User: An arginine on a loop of the target, a pentapeptide repeat-containing protein from Microcoleaceae, sits between the heavy and light chains of an antibody Fv. What do substitutions around this site do?

Target: MQANLTSAEMPGANLSGSNLSGAQLVRANLVGANLADANLRGANLSYADLSNANLKNADLRGANLGRCDLRKTCLNEAMLD

Starting Fv: VH: QVQLKQSDAELVKPGASVKISCKASGYTFTESFIHWVKQKPEQGLDWIGYIYPLDDDTKYNEKFKDKVTLTADKSSSTASMHLNSLTSEDSAVYFCKRPDGFVDYWGQGTTLTVSS VL: DILMTQSHKFMSTSVGDRVSITCKASQDILKVLAWYQQKPGRSPKVLIYSATKRHTGVPDRFTGSGSGTDFTLTISNVQSEDLTDYFCQQYVKLPDTFGVGTKLELK

In silico complex, binder last:
């Protein structure tokens, strides 16, 4: 279950409820993306642009959020550990 | 095994320029960021900037943007940091590193001494 | 820039003791914090990432805790090889910023 989406352009994408467990999302453009309820366990989101993204209820346990753009990102109820 | 091997210590005069290299091995060079940090004795570390070797995407700490130029040579798997207009304040140990979230790989450090 | 503050530059301890080193961020950094050990003349060695996760090969006497702005590295049963420098780093937002370090020394 490990998609390689490094540097992918996905602005505004509807990824709600998706299974992105272990996905490589390094440098991904996710500006304004809907990731509500997504499974992002162990995903590598380092350097991603998540500004204005919706991560409400997302499962981020083990995810790498280093050096992301998180301006105006919703992390309400996200699982971080 | 991932390894970052840095160039040897440098002793240079004020006003000169220097290039510090960081040769990577044990992984696909274009697939990871290379970061640079500065460490002066008895002081904290300063983040200098990064380069992504695949497309030369670079970011600089504002403190260093007029001092430092970062490059990557894909054919030799070598990242380099060029420092210009050296002063005694540039005397430090400089590290390259590959952050991975699980394991940070650090070069051994390159000591730069700027002395008249 | 996010300021990382380690309030004690030096801490005295004895072999076998428990010591806690603190690090405070000037703004919320979630759990996106690393702890490093550095011996003189050597490169930093990562001990803890994501505030609480022990890096491979790091003895379990090293534990990290905290989130948000207040973080702690705890060393239980201090060994003589632990008497060296420790610093924190936030990596949530560029530029990465580091604490100035805490040196553990023999009481």
């Amino acid at each position: 279950m490990q998609a390689n989406l490094t540097s992918a352009e996905m602005p505004g994408a509807n990824l709600s409820g998706s299974n992105l467990s272990g996905a490589q999302l390094v440098r991904a453009n996710l500006v304004g993306a809907n990731l509500a309820d997504a499974n992002l366990r162990g995903a590598n989101l380092s350097y991603a642009d998540l500004s204005n993204a919706n991560l409400k209820n997302a499962d981020l346990r083990g995810a790498n959020l280093g050096r992301c753009d998180l301006r105006k990102t919703c992390l309400n109820e996200a699982m971080l550990d | 095994q991932v390894q970052l091997k840095q160039s040897d210590a440098e002793l240079v005069k004020p006003g000169a320029s220097v290039k510090i290299s960081c040769k990577a091995s044990g992984y696909t060079f274009t697939e990871s960021f290379i970061h640079w940090v500065k460490q002066k004795p008895e002081q904290g570390l300063d983040w200098i900037g990064y380069i992504y070797p695949l497309d030369d995407d670079t970011k600089y700490n504002e403190k260093f943007k007029d001092k430092v130029t970062l490059t990557a040579d894909k054919s030799s798997s070598t990242a380099s940091m060029h420092l210009n207009s050296l002063t005694s304040e540039d005397s430090a140990v400089y590290f390259c590193k590959r952050p991975d979230g699980f394991v940070d790989y650090w070069g051994q450090g390159t000591t730069l001494t700027v002395s008249s | 820039d996010i300021l990382m503050t380690q309030s004690h530059k030096f801490m005295s301890t004895s072999v076998g003791d428990r010591v806690s080193i603190t690090c405070k961020a000037s703004q919320d950094i979630l759990k996106v914090l690393a702890w490093y050990q550095q011996k003189p003349g050597r490169s930093p060695k990562v001990l803890i990432y994501s505030a609480t996760k022990r890096h491979t090969g790091v003895p379990d006497r090293f534990t990290g805790s905290g989130s948000g702005t207040d973080f702690t590295l705890t060393i239980s049963n201090v060994q003589s090889e632990d008497l060296t420098d420790y610093f924190c780093q936030q990596y949530v937002k560029l530029p990465d910023t580091f604490g100035v370090g805490t040196k553990l020394e023999l009481k």

Advisor: All structures and binding changes here are computed, and none is confirmed by measurement. Numbering runs sequentially along each chain. H: and L: mark heavy- and light-chain residues, and unprefixed residues are the target's. Each design is compared with the parent sequence, the best so far.

User: L:Tyr91 packs on Gly66 and Arg67, and L:Leu94 on Arg67. L:Tyr91→Trp/L:Leu94→Trp: keep or toss?

Advisor: Toss; predicted binding worsens sharply. No reliable complex emerges, perhaps because the bulky indoles crowd Arg67.

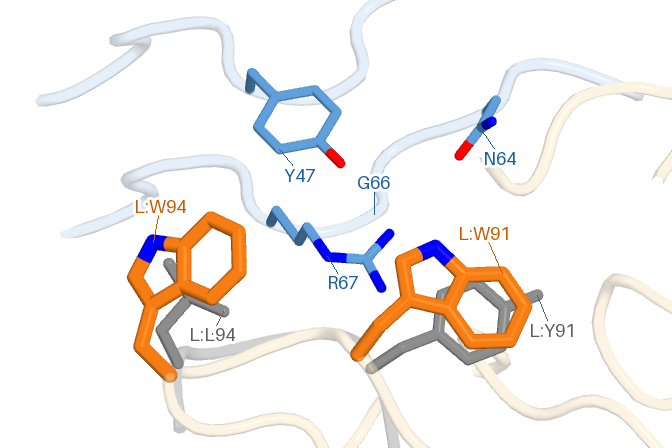
L:Tyr91→Trp/L:Leu94→Trp near Gly66 and Arg67, with old side chains gray, new ones orange and target residues blue. Only one of the repeated predictions is pictured each time, with dashes for its possible hydrogen bonds; some don't hold up in repeat predictions, and the text doesn't count them.

User: H:Phe33 rests against Arg27 and Tyr47, while H:Pro99 grazes Tyr47 and Arg67. Would H:Phe33→Trp/H:Pro99→Ile/L:Leu94→Phe hurt binding?

Advisor: Yes, it's predicted to hurt. H:Trp33 additionally reaches Val26, L:Phe94 adds Tyr47, and H:Ile99 remains marginal. However, L:Val92 loses its backbone hydrogen bond to Arg67, suggesting that the extra bulk shifts the fit.

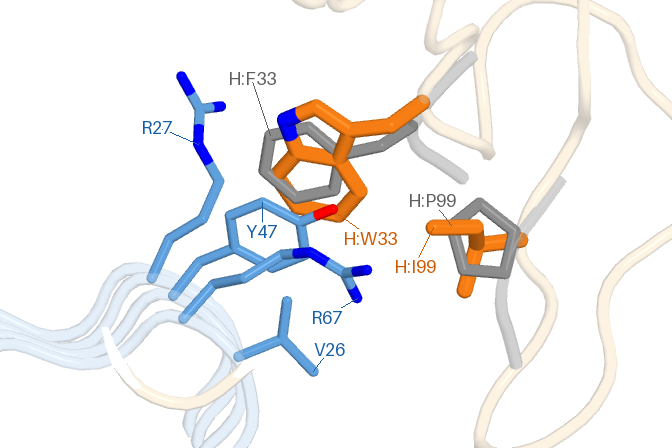
H:Phe33→Trp/H:Pro99→Ile with Val26, Arg27, Tyr47 and Arg67.

User: L:Leu30 brushes Leu70 and Leu75, and L:Val92 has that backbone bond. Is L:Leu30→Tyr/L:Val92→Tyr an upgrade?

Advisor: No, a predicted downgrade. L:Tyr30 meets Leu80, and L:Tyr92 keeps the bond while touching Leu70. These contacts don't explain the decline.

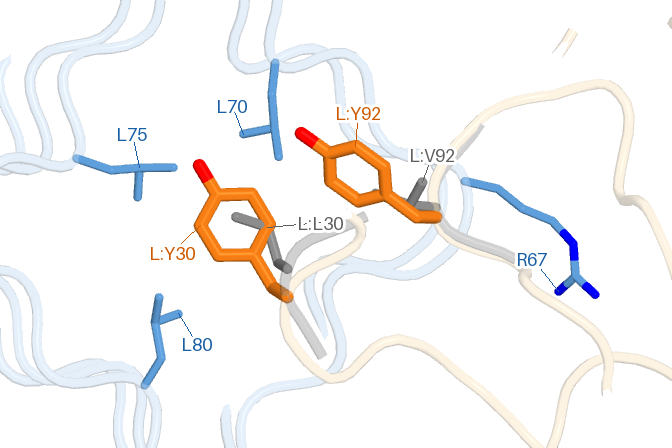
L:Leu30→Tyr/L:Val92→Tyr with Arg67, Leu70, Leu75 and Leu80.

User: H:Tyr50 lies against Tyr47, H:Tyr52 against Arg27, and L:Asp96 forms a salt bridge with Arg67. How would H:Tyr50→Asp/H:Tyr52→Phe/L:Asp96→Ser fare?

Advisor: Likely far worse than the parent sequence, with no dependable binding geometry. Losing both the ring beside Tyr47 and the charge beside Arg67 is a plausible cause.

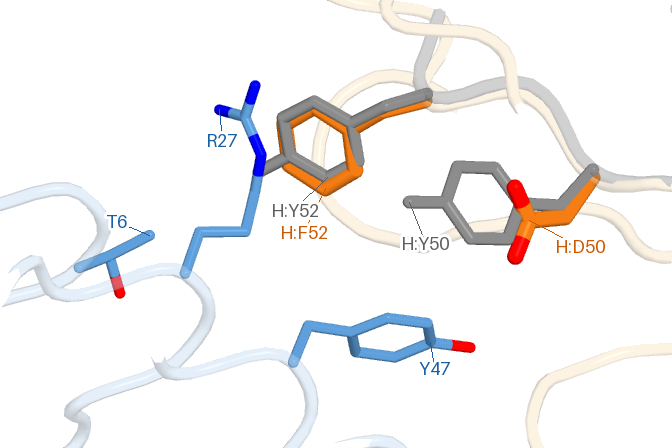
H:Tyr50→Asp/H:Tyr52→Phe laid onto the parent's pose, near Arg27 and Tyr47.

User: Might H:Phe33→Val/L:Leu94→Gln, replacing side chains that touch Arg27, Tyr47 and Arg67, bind more poorly?

Advisor: Yes, much poorer binding is expected, and the Fv's placement becomes uncertain. Reduced nonpolar packing may contribute, but the substitutions can't be separated.

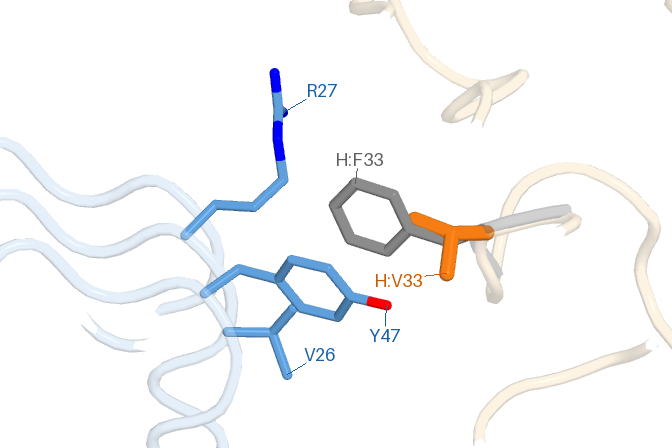
H:Phe33→Val laid onto the parent's pose, near Val26, Arg27 and Tyr47.

User: Is H:Phe33→Val/H:Tyr52→Ser/L:Asp96→Glu favourable? It alters the rings on Arg27 and the acid on Arg67.

Advisor: No, strongly unfavourable in the prediction, with no convincing complex. Arg27 loses its aromatic neighbours, and glutamate, though still negative, may be too long for its place.

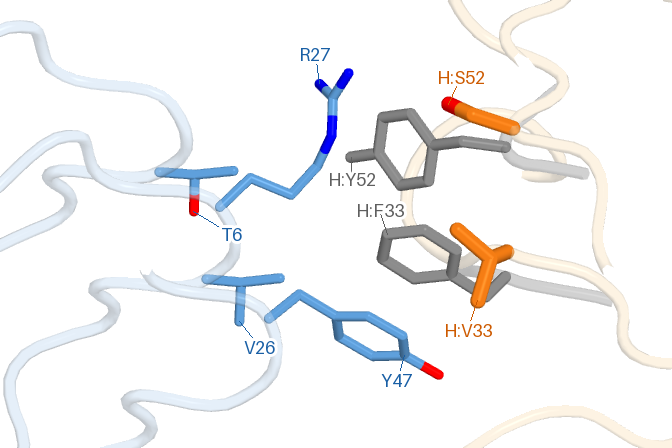
H:Phe33→Val/H:Tyr52→Ser laid onto the parent's pose, near Arg27 and Tyr47.

User: H:Asp55 and H:Asp57 form salt bridges with Arg27, and H:Tyr50 contacts Tyr47. Keep or toss H:Tyr50→Leu/H:Asp55→Glu/H:Asp57→Ser?

Advisor: Toss; computed binding falls steeply and no clear pose remains. Disturbing both the acidic pair and the aromatic packing probably costs too much.

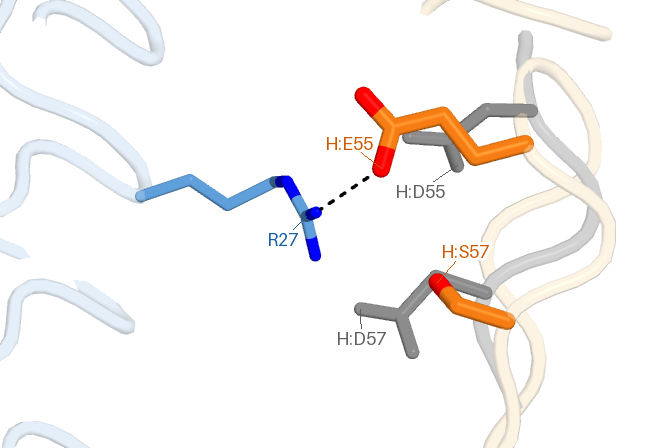
H:Asp55→Glu/H:Asp57→Ser beside Arg27.

User: H:Tyr52 leans on Arg27, while H:Asp100 has no consistent contact. Would H:Tyr52→Asp/H:Asp100→Ala hurt?

Advisor: Yes, it's predicted to hurt badly, leaving the docking unresolved. The missing ring may be responsible, though H:Asp100 could matter indirectly.

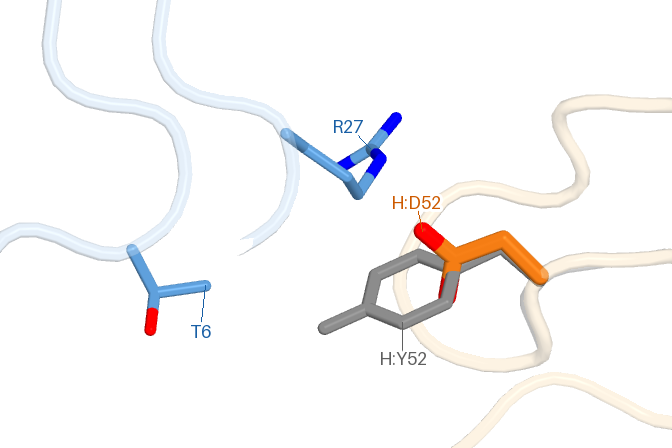
H:Tyr52→Asp laid onto the parent's pose, near Thr6 and Arg27.

User: H:Phe102 has no consistent contact, and L:Val92 bonds to Arg67 through its backbone. Is H:Phe102→Gln/L:Val92→Phe an upgrade?

Advisor: Yes, a predicted upgrade, and both substitutions enter the parent sequence. L:Phe92 keeps the bond and packs on Leu70, a natural hydrophobic partner, although L:Lys31 leaves Asp81. H:Gln102 makes no lasting contact. Since tyrosine at L:92 also reached Leu70, that contact alone doesn't explain the gain.

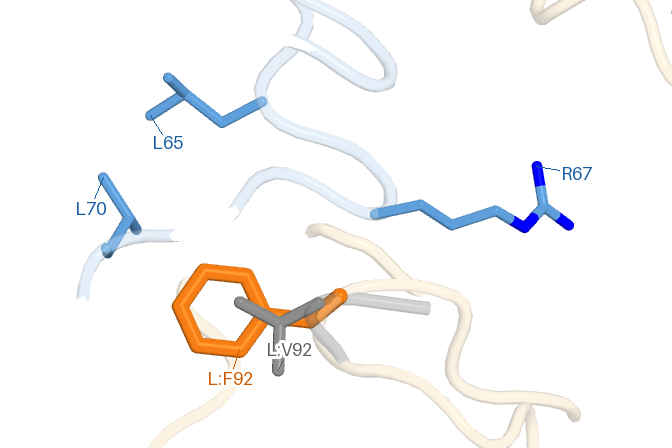
L:Val92→Phe with Leu65, Arg67 and Leu70.

User: H:Tyr52 contacts Arg27, L:Val32 skims Gly66, and L:Phe92 touches Arg67 and Leu70. How would H:Tyr52→Asn/L:Val32→Leu/L:Phe92→Tyr fare?

Advisor: Likely far worse than the parent sequence. L:Leu32 packs on Leu65 and Gly66, and L:Tyr92 preserves the existing contacts, but H:Asn52 hardly reaches Arg27. That lost packing, or the added hydroxyl near Leu70, may be the cost.

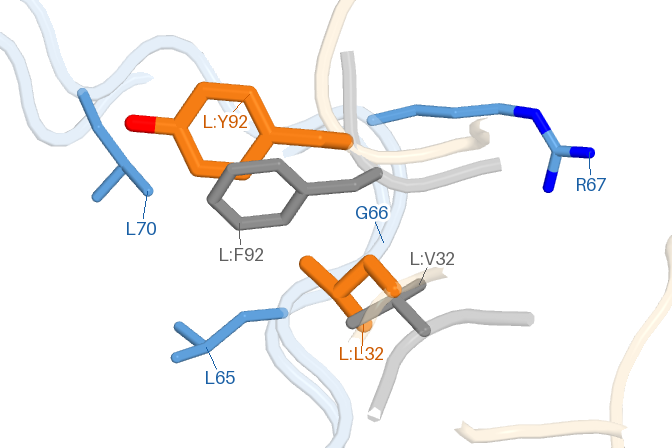
L:Val32→Leu/L:Phe92→Tyr with Leu65, Gly66, Arg67 and Leu70.

User: Might H:Tyr52→Asp/L:Val32→Leu/L:Lys93→Asn bind more poorly? The first two positions meet Arg27 and Gly66, while L:Lys93 has no regular partner.

Advisor: Yes, poorer binding is expected. H:Asp52 forms a salt bridge with Arg27, L:Leu32 again covers Leu65 and Gly66, and L:Asn93 grazes Arg67 and Cys68. With acids already beside Arg27, another may be worth less than a ring.

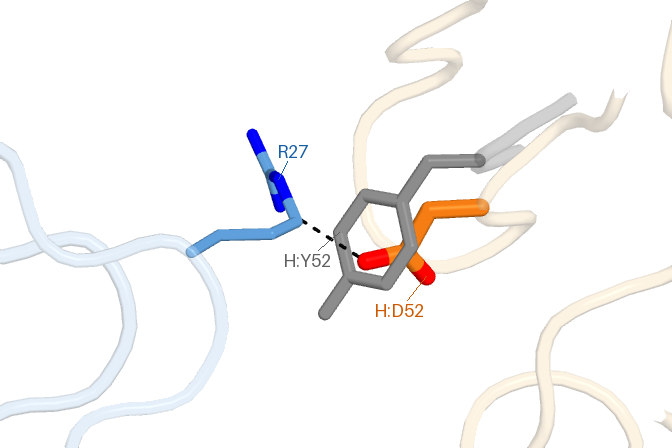
H:Tyr52→Asp beside Arg27.

User: Is H:Tyr52→Phe/L:Val32→Leu/L:Pro95→Glu favourable? It changes the same neighbours of Arg27 and Gly66, plus a proline without steady contact.

Advisor: Yes, it's predicted to be favourable, and all three carry forward. H:Phe52 stays on Arg27, L:Leu32 packs on Leu65 and Gly66, and L:Glu95 finds no partner. L:Leu94 leaves Arg67, but H:Asp104 forms a salt bridge there. Asn64 gains a hydrogen bond from the H:Gly101 backbone and packing from H:Gln102. Keeping the ring at H:52 may be what lets the leucine pay off.

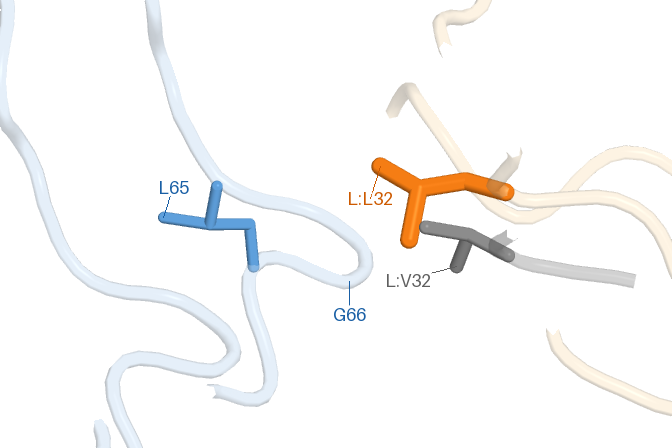
L:Val32→Leu beside Leu65 and Gly66.

User: H:Phe33 contacts Arg27 and Tyr47, L:Lys93 now brushes Arg67, and L:Leu94 rests on Tyr47. H:Phe33→Pro/L:Lys93→Arg/L:Leu94→Ala: keep or toss?

Advisor: Keep; predicted binding improves, making this the parent sequence. H:Pro33 retains only Tyr47, L:Arg93 lightly touches Arg67, Cys68 and Arg71, and L:Ala94 just reaches Arg67. H:Phe52 adds Tyr47, and L:Phe92 gains a backbone bond to Cys68. Smaller side chains may allow closer seating, although the earlier valine at H:33 suggests that size isn't everything.

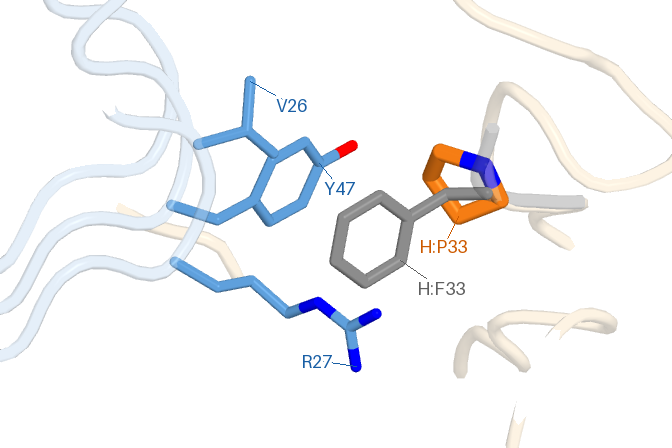
H:Phe33→Pro with Val26, Arg27 and Tyr47.

User: H:Pro33 touches Tyr47, H:Asp55 pairs with Arg27, and H:Gly101 bonds to Asn64. Would H:Pro33→Leu/H:Asp55→Thr/H:Gly101→Asn hurt?

Advisor: Yes, it's predicted to hurt greatly. H:Leu33 holds Tyr47, but H:Thr55 and H:Asn101 lose their partners. H:Pro99 meets Arg67, while H:Phe52 leaves Tyr47 and the Cys68 bond disappears. The lost polar interactions probably weigh heavily.

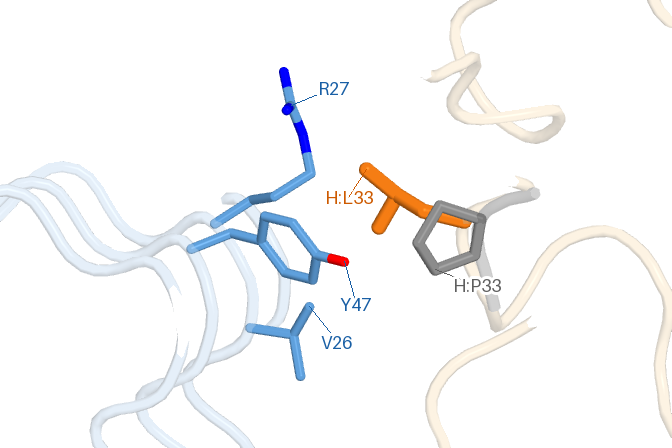
H:Pro33→Leu with Val26, Arg27 and Tyr47.

User: L:Ala94 grazes Arg67, and L:Asp96 pairs with its charge. Is L:Ala94→Leu/L:Asp96→Tyr an upgrade?

Advisor: No, a large predicted downgrade, without a trustworthy pose. Earlier parent sequences accommodate L:Leu94, so replacing the acid with a bulky neutral ring is the likelier cause.

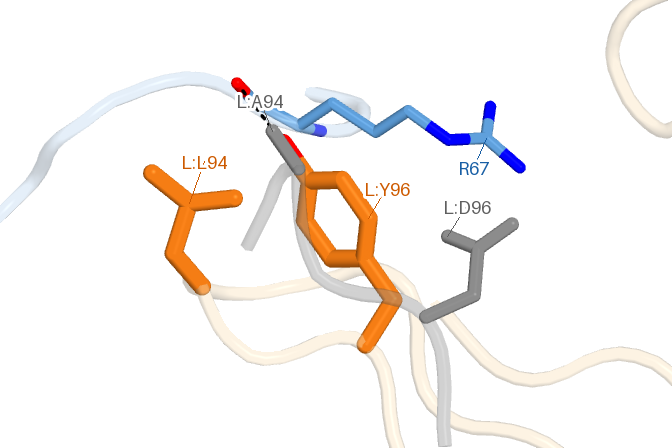
L:Ala94→Leu/L:Asp96→Tyr beside Arg67.

User: Which design is best overall?

Advisor: The one combining H:Phe33→Pro/H:Tyr52→Phe/H:Phe102→Gln with L:Val32→Leu/L:Val92→Phe/L:Lys93→Arg/L:Leu94→Ala/L:Pro95→Glu. It is predicted to bind far better than the start, with a confidently modelled interface.

Final Fv: VH: QVQLKQSDAELVKPGASVKISCKASGYTFTESPIHWVKQKPEQGLDWIGYIFPLDDDTKYNEKFKDKVTLTADKSSSTASMHLNSLTSEDSAVYFCKRPDGQVDYWGQGTTLTVSS VL: DILMTQSHKFMSTSVGDRVSITCKASQDILKLLAWYQQKPGRSPKVLIYSATKRHTGVPDRFTGSGSGTDFTLTISNVQSEDLTDYFCQQYFRAEDTFGVGTKLELK

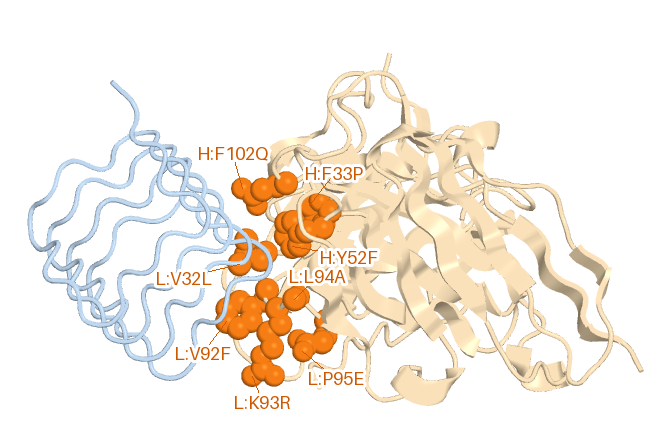
The final complex, with the target pale blue, the binder pale orange and side chains that differ from the start as orange spheres.

User: What does this target want from a binder?

Advisor: The predictions favour acids and rings around its arginines. Arg67 takes salt bridges from L:Asp96 and H:Asp104, with packing from L:Tyr91 and H:His35, despite the like charge of H:Lys97 nearby. Arg27 takes H:Asp55, H:Asp57 and a ring at H:52. Tyr47 suits a hydrogen bond from H:His35 and packing from H:Pro33, H:Tyr50 and H:Phe52.

Further out, the favoured design puts hydrophobic L:Leu32 on Leu65 and Gly66, and L:Phe92 on Leu70, with a backbone bond to Cys68. H:Gly101 and H:Gln102 meet Asn64, and L:Lys53 pairs with Asp81.

Because the substitutions come in groups, individual credit remains uncertain. Still, the predictions argue against replacing L:Asp96 or the acids at Arg27, removing the rings at H:50 and H:52, or putting large aromatics at L:94.